User: The target is a PF08922 domain protein from Leptospira.

Target sequence: MNSITIQFQATVWIYPGKGGWHFLTLPIKTSKEVRTILDKMPRSWGMVPVIAQIGVTNWNTSIFPEKNSIKYVLPLKADIRKKEKITVNQKIRVSITIQF

Starting binder: NELSEEEEYQQMLEELRQNGIPVDDSPESRKKHREAFKKYRKARKKWGKTEIFKGAKNFKEFMKAATKNPSDLTSEEADEVMDINRILNQ

Predicted structure:
């Protein structure tokens, strides 16, 4: 088993649609790193399973390809936002770990 | 004219192999695949006719539909799709 941990900063945004999702967009450099790793692992239909960490909170989630972009987005569920007091427009530091 | 439940399950296993997901015959692997399949069938019954999923004819297309426009999923839809994917990649 191999794993890679990638750190980045991103600003929280809300997608204006059903569901009221909060997201972080992975920067272009980080997204390209993910795509390189993805070439070496089983496909999961585009979404990439990750262990995310913000502050002291770790959780299992996935990053998704952003429509018409090489970038990925990381969803921020309500329980995670509550634990780490995350609000829209906040710039936060995140680690994601990909196992392959 | 339509696939039996077991035929659909075997089709899902073949789609996993084609997608590069390991499929072996261990009891642990069989348990994961059956759990994911049960969740998929429940999700398809619930949401298979919604705008996002209505064109998906099999497991592979259902999962790809969810990934194509993730921001349009409800929280419930997204949680279930991510859960199915996680189970298969354990």
């Amino acid at each position: 088993m191999n794993s890679i941990t990638i750190q980045f900063q991103a600003t929280v945004w809300i997608y204006p649609g059903k569901g009221g999702w909060h997201f972080l967009t992975l920067p272009i450099k980080t997204s390209k790193e993910v795509r390189t790793i993805l070439d070496k692992m089983p496909r999961s239909w585009g979404m990439v399973p990750v262990i995310a960490q913000i502050g002291v909170t770790n959780w299992n989630t996935s990053i998704f390809p952003e429509k018409n972009s090489i970038k990925y987005v990381l969803p921020l569920k309500a329980d995670i936002r509550k634990k780490e007091k995350i609000t829209v427009n906040q710039k936060i530091r995140v680690s994601i770990t990909i196992q392959f | 004219n339509e696939l039996s439940e077991e035929e659909e399950y075997q089709q899902m296993l073949e789609e996993l192999r084609q997608n590069g997901i390991p499929v072996d015959d261990s009891p642990e692997s069989r348990k994961k695949h059956r759990e994911a399949f049960k969740k998929y069938r429940k999700a398809r019954k619930k949401w298979g006719k919604t705008e996002i999923f209505k064109g998906a004819k099999n497991f592979k297309e259902f999962m790809k539909a969810a990934t194509k426009n993730p921001s349009d999923l409800t929280s419930e839809e997204a949680d279930e799709v991510m859960d199915i994917n996680r189970i298969l990649n354990q």

Every structure and binding outcome here comes from prediction, not measurement.

What happens with glutamate in place of the binder's Ser75?

Model: The swap is predicted to be beneficial. Ser75, in helix 4, only grazes the target's Gly19 and Trp21, whereas glutamate lies against Trp21 and hydrogen-bonds to the backbone of target Ala78. The pose shifts, and binder Met82 gains contact with target Thr61. The longer side chain probably brings a hydrogen-bond acceptor within reach of that backbone. This design becomes the reference.

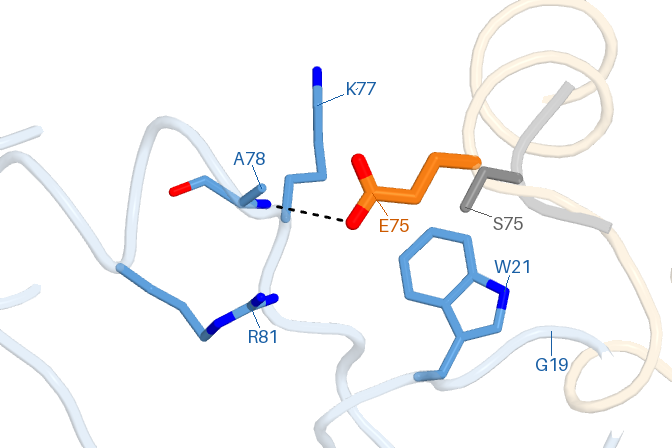
Glutamate (orange) in place of Ser75 (gray), with target Gly19, Trp21, Lys77, Ala78 and Arg81 in blue. The close-ups each come from a single predicted structure, whose polar contacts are dashed; the text goes by what most predictions agree on, which may be fewer bonds.

User: What about leucine in place of Ile21?

Model: That is predicted to be deleterious. Either loop residue touches target Trp45, but contacts rearrange elsewhere. Binder Asn19 loses Trp45, binder Thr67 trades target Gly46 and Pro65 for Met47, and binder Asn89 gains target Pro49. The different branching may seat the binder less well, and Ile21 stays.

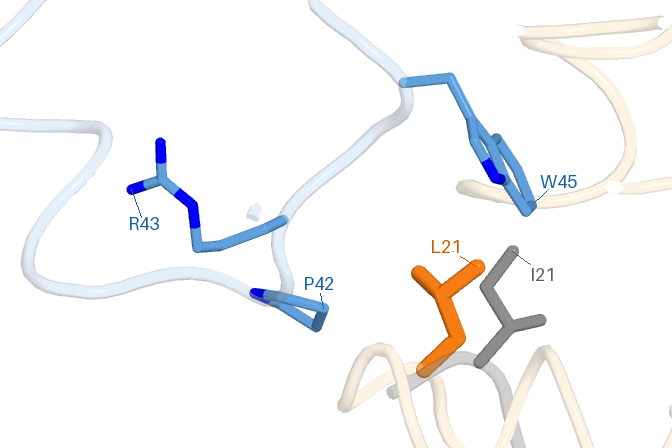
Leucine in place of Ile21, with target Pro42, Arg43 and Trp45.

User: And isoleucine in place of Asp79, with phenylalanine in place of Val81?

Model: Together they are predicted to be severely damaging. In the reference, these helix 4 residues supply a salt bridge to target Lys77 and packing against target Met47, respectively. The new design cannot be placed reliably and is dropped. Lost charge pairing, crowding by the ring, or both could be responsible.

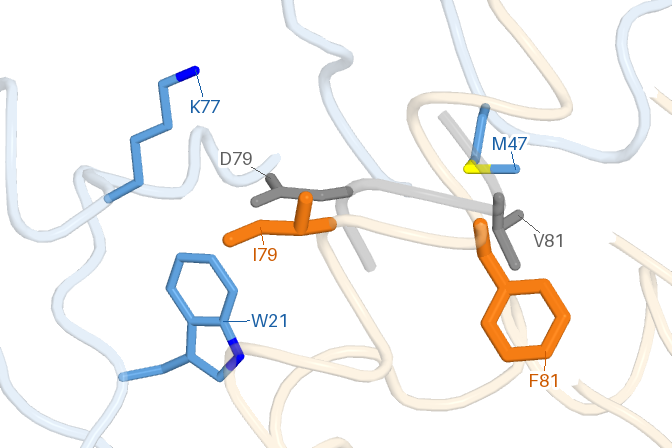
Isoleucine in place of Asp79 and phenylalanine in place of Val81, with target Trp21, Met47 and Lys77.

User: How does tyrosine in place of Phe59 fare?

Model: It is predicted to be very harmful. Phe59, in helix 3, rests against target Trp45, and with tyrosine no dependable binding arrangement emerges. The added hydroxyl may be hard to accommodate in a snug, nonpolar spot. Phenylalanine remains.

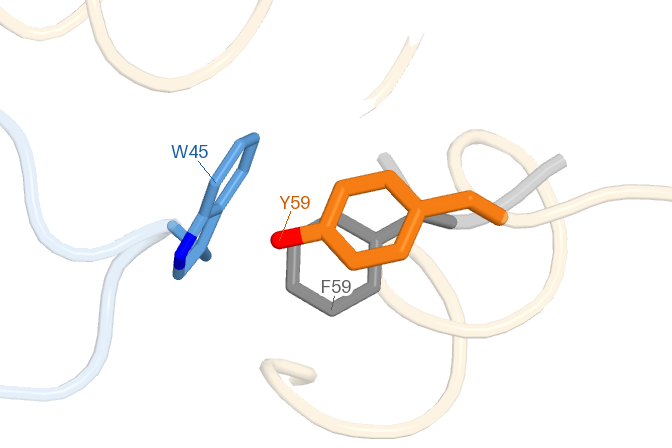
Tyrosine in place of Phe59, overlaid on the reference pose, with target Trp45.

User: What does leucine in place of Glu75 do?

Model: This swap is predicted to be harmful, so glutamate stays. Leucine still meets target Trp21 but cannot hydrogen-bond to target Ala78. That loss apparently outweighs a new bond from binder Asn19 to the backbone of target Ser44 and new contact between binder Thr67 and target Met47.

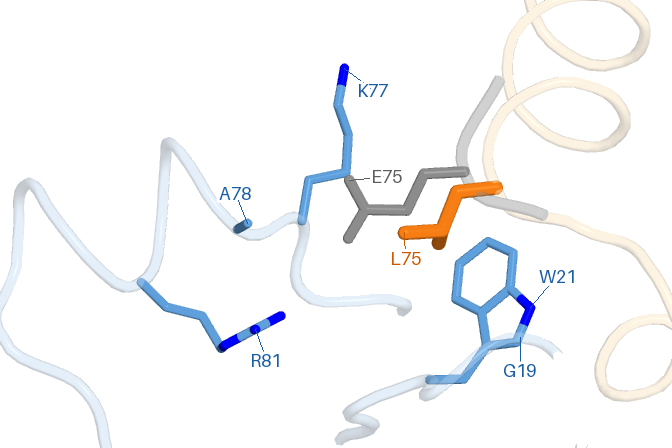
Leucine in place of Glu75, with target Gly19, Trp21, Lys77, Ala78 and Arg81.

User: How about tyrosine in place of Asn19, plus isoleucine in place of Thr74?

Model: The pair is predicted to be neutral. Asn19, in helix 1, hydrogen-bonds to the backbone of target Arg43 and touches both Arg43 and Trp45. Tyrosine keeps the Trp45 contact and bonds to that residue's backbone instead, perhaps an even trade. At loop position 74, either side chain merely brushes target Trp21. Neither swap is kept.

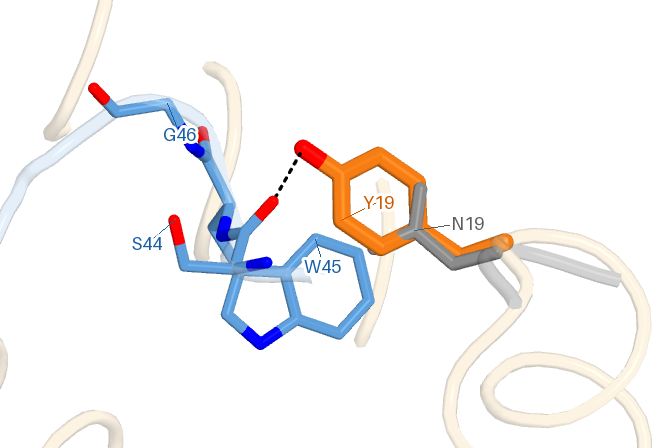
Tyrosine in place of Asn19, with the old binder overlaid on the new pose beside target Ser44, Trp45 and Gly46.

User: And histidine in place of Met63?

Model: Histidine is predicted to be strongly deleterious. Met63 presses against target Trp45 from helix 3, while the new design has no trustworthy pose. A rigid, polar ring is probably a poor substitute for a flexible, nonpolar chain here. The reference keeps methionine.

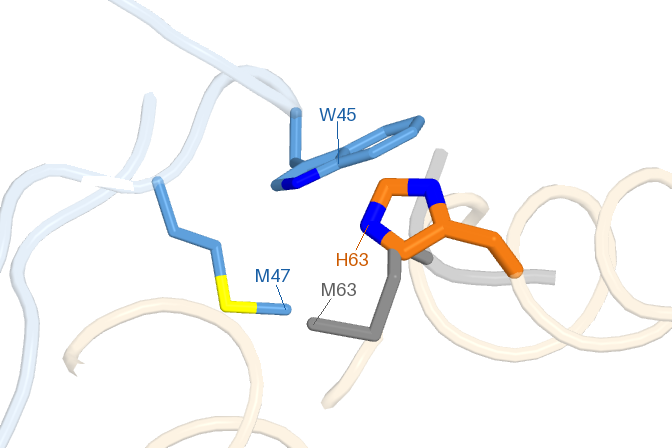
Histidine in place of Met63, with target Trp45 and Met47.

User: What about tyrosine in place of Gly20, with lysine in place of Glu75?

Model: This combination is predicted to be highly damaging and is discarded. In the reference, the loop residue Gly20 skims target Pro42, and Glu75 engages target Trp21 and Ala78. With both swaps, the binder's placement is uncertain. Lysine cannot accept glutamate's hydrogen bond, and tyrosine might strain the loop, but their effects cannot be separated.

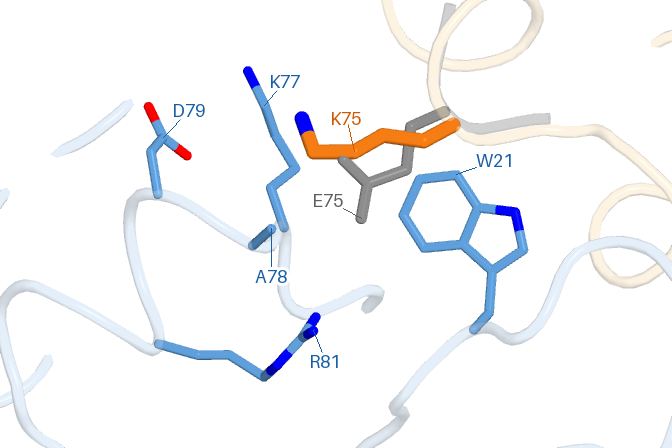
Lysine in place of Glu75, overlaid on the reference pose, with target Trp21, Lys77, Ala78 and Arg81.

User: What comes of alanine in place of Asn19, with methionine in place of the binder's Ala78?

Model: These swaps are predicted to be advantageous. In helix 4, Ala78 touches only target Trp21, while methionine also reaches target Phe64 and Pro75. Ala19 gives up the bonds to target Arg43 but still meets Trp45. Elsewhere, binder Thr67 gains target Met47 and binder Lys64 loses Trp45. Filling a hydrophobic space is a plausible explanation, though neither swap is tested alone. Both enter the reference.

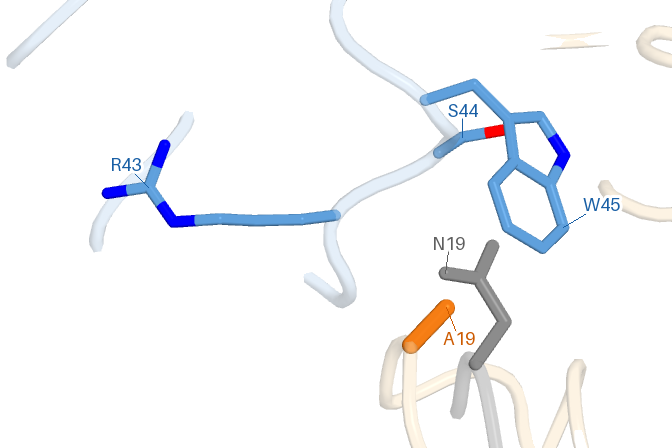
Alanine in place of Asn19, with target Arg43, Ser44 and Trp45.

User: How does methionine in place of Glu75 compare?

Model: It is predicted to be deleterious. Methionine lies along target Trp21 and Lys77 but forfeits the backbone bond to target Ala78. As with leucine, nonpolar contact seems not to make up for that bond. Glu75 is retained.

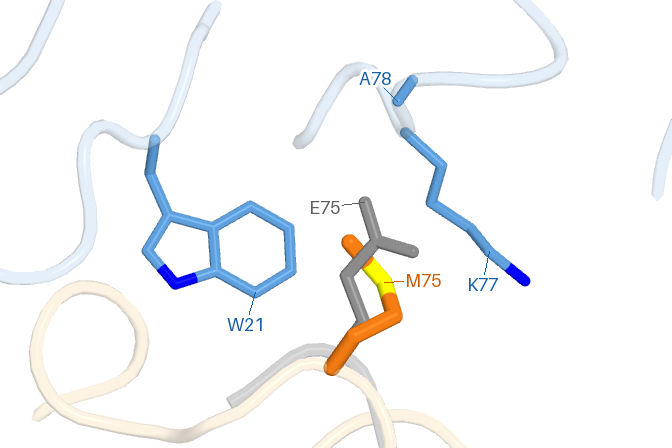
Methionine in place of Glu75, with target Trp21, Lys77 and Ala78.

User: And glutamine in place of Lys68?

Model: Glutamine is predicted to be tolerated, with no real gain. Neither side chain makes lasting contact with the target from this helix 3 position, which probably explains the indifference. The reference is unchanged.

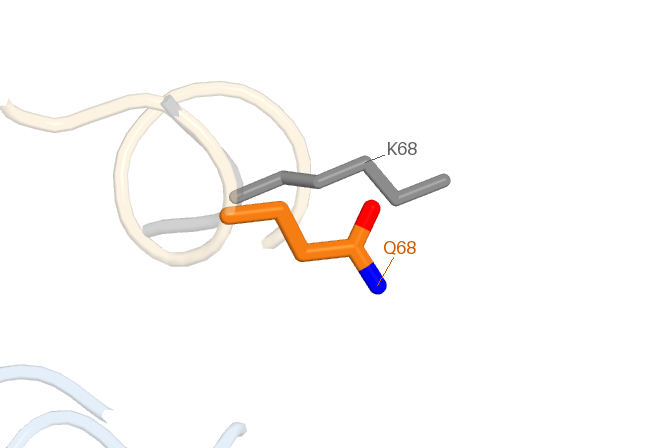
Glutamine in place of Lys68, with no target residue near enough to draw.

User: What about glutamate in place of Asp79?

Model: The swap is predicted to be neutral. Both acids form a salt bridge with target Lys77, suggesting that charge matters more here than exact length. Aspartate stays.

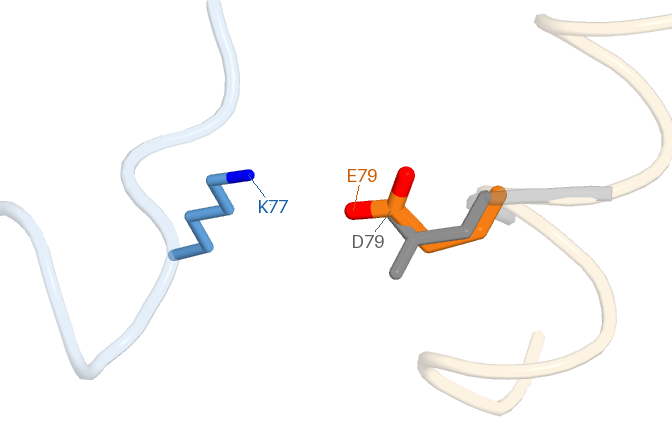
Glutamate in place of Asp79, with target Lys77.

User: What does tyrosine in place of Lys68 do?

Model: Tyrosine is predicted to be helpful. Where lysine has no stable partner, it settles against target Pro65 and Lys67, and binder Pro70 also gains target Phe23. The broad ring seems to cover surface that neither lysine nor glutamine engages. This design is now the reference.

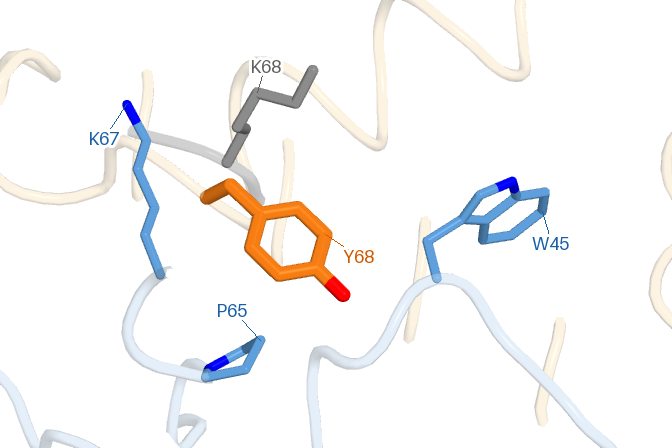
Tyrosine in place of Lys68, with target Trp45, Pro65 and Lys67.

User: And proline in place of Asp79?

Model: That is predicted to be damaging. The salt bridge to target Lys77 disappears, as does the bond from binder Glu75 to target Ala78, although binder Thr67 gains one to the backbone of target Trp45. Besides removing the charge, proline may distort helix 4. Asp79 is kept.

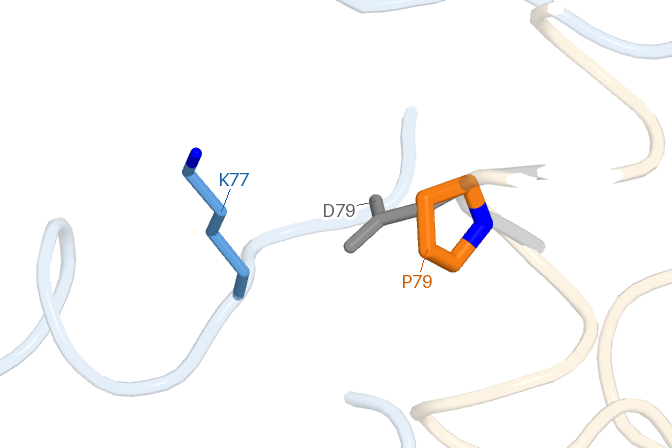
Proline in place of Asp79, with target Lys77.

User: How does methionine in place of Lys60 fare?

Model: It is predicted to be harmless but no improvement. From helix 3, methionine makes fuller contact with target Trp45 than lysine's glancing touch, yet binder Leu16 and Phe59 lose theirs. The changes may cancel out, and the reference stands.

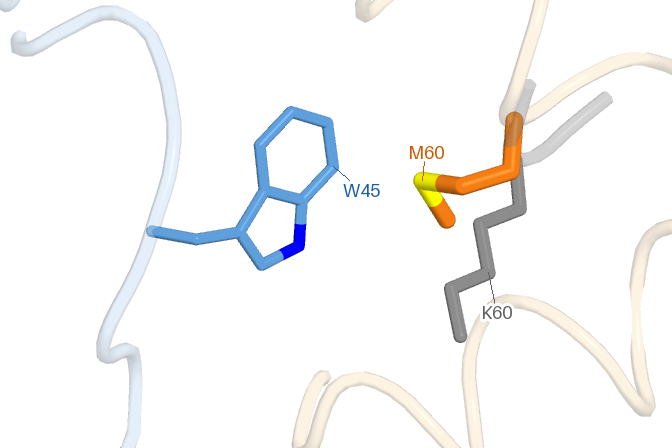
Methionine in place of Lys60, with target Trp45.

User: What about glutamate in place of Thr67, with phenylalanine in place of Tyr68?

Model: The two are predicted to be very harmful together. Thr67, in helix 3, sits against target Gly46, Met47 and Pro65. Glutamate adds a hydrogen bond to the Gly46 backbone but loses Met47, and phenylalanine does not maintain tyrosine's contacts with target Pro65 and Lys67. A charge on this largely nonpolar patch, the missing hydroxyl, or both may be responsible. Neither swap is adopted.

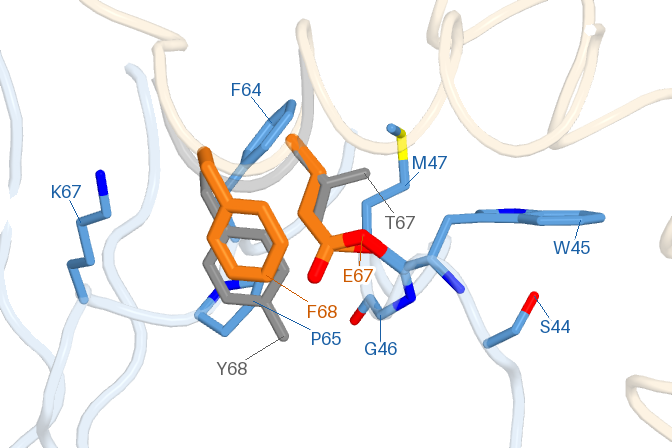
Glutamate in place of Thr67 and phenylalanine in place of Tyr68, with target residues including Gly46, Met47, Pro65 and Lys67.

User: Which design is best overall?

Model: It is the one carrying Ala19, Tyr68, Glu75 and Met78. Together, these swaps are predicted to be highly beneficial relative to the start, and the interface is modelled with confidence.

Its sequence: NELSEEEEYQQMLEELRQAGIPVDDSPESRKKHREAFKKYRKARKKWGKTEIFKGAKNFKEFMKAATYNPSDLTEEEMDEVMDINRILNQ

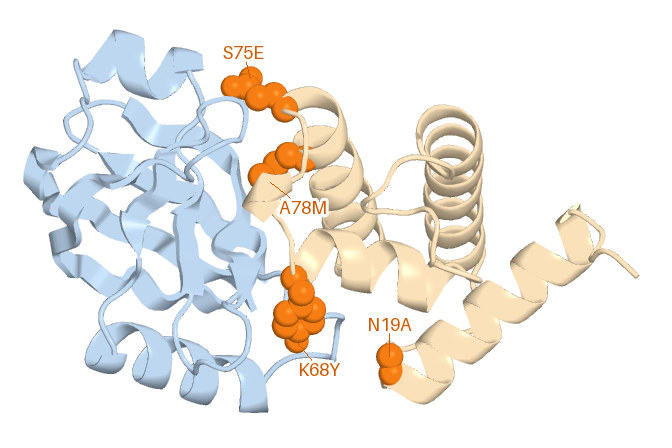
The whole final complex, with the target pale blue, the binder pale orange and side chains that differ from the start as orange spheres.

User: What does this target want from a binder?

Model: The predictions favor nonpolar side chains around target Trp45, supplied by binder Leu16, Ile21, Phe59, Met63 and Leu88. They also favor compact Thr67 and Val81 against target Met47, and tyrosine at binder position 68 against target Pro65 and Lys67. Binder Pro70, Met78 and Met82 cover target Phe64, with Met78 also meeting Trp21, although its benefit is seen only alongside Ala19.

On helix 4, the preference is for two acids: Glu75 to bond with the backbone of target Ala78, and aspartate or glutamate at 79 to pair with target Lys77. Binder positions 19, 60 and 74 appear more forgiving.

The predictions argue against polar groups at binder positions 59 and 63, leucine at 21, nonpolar replacements at 75 and proline at 79. Tyr20, Glu67, Phe68, Lys75, Ile79 and Phe81 in the binder also warrant caution, though each appears only in a paired swap.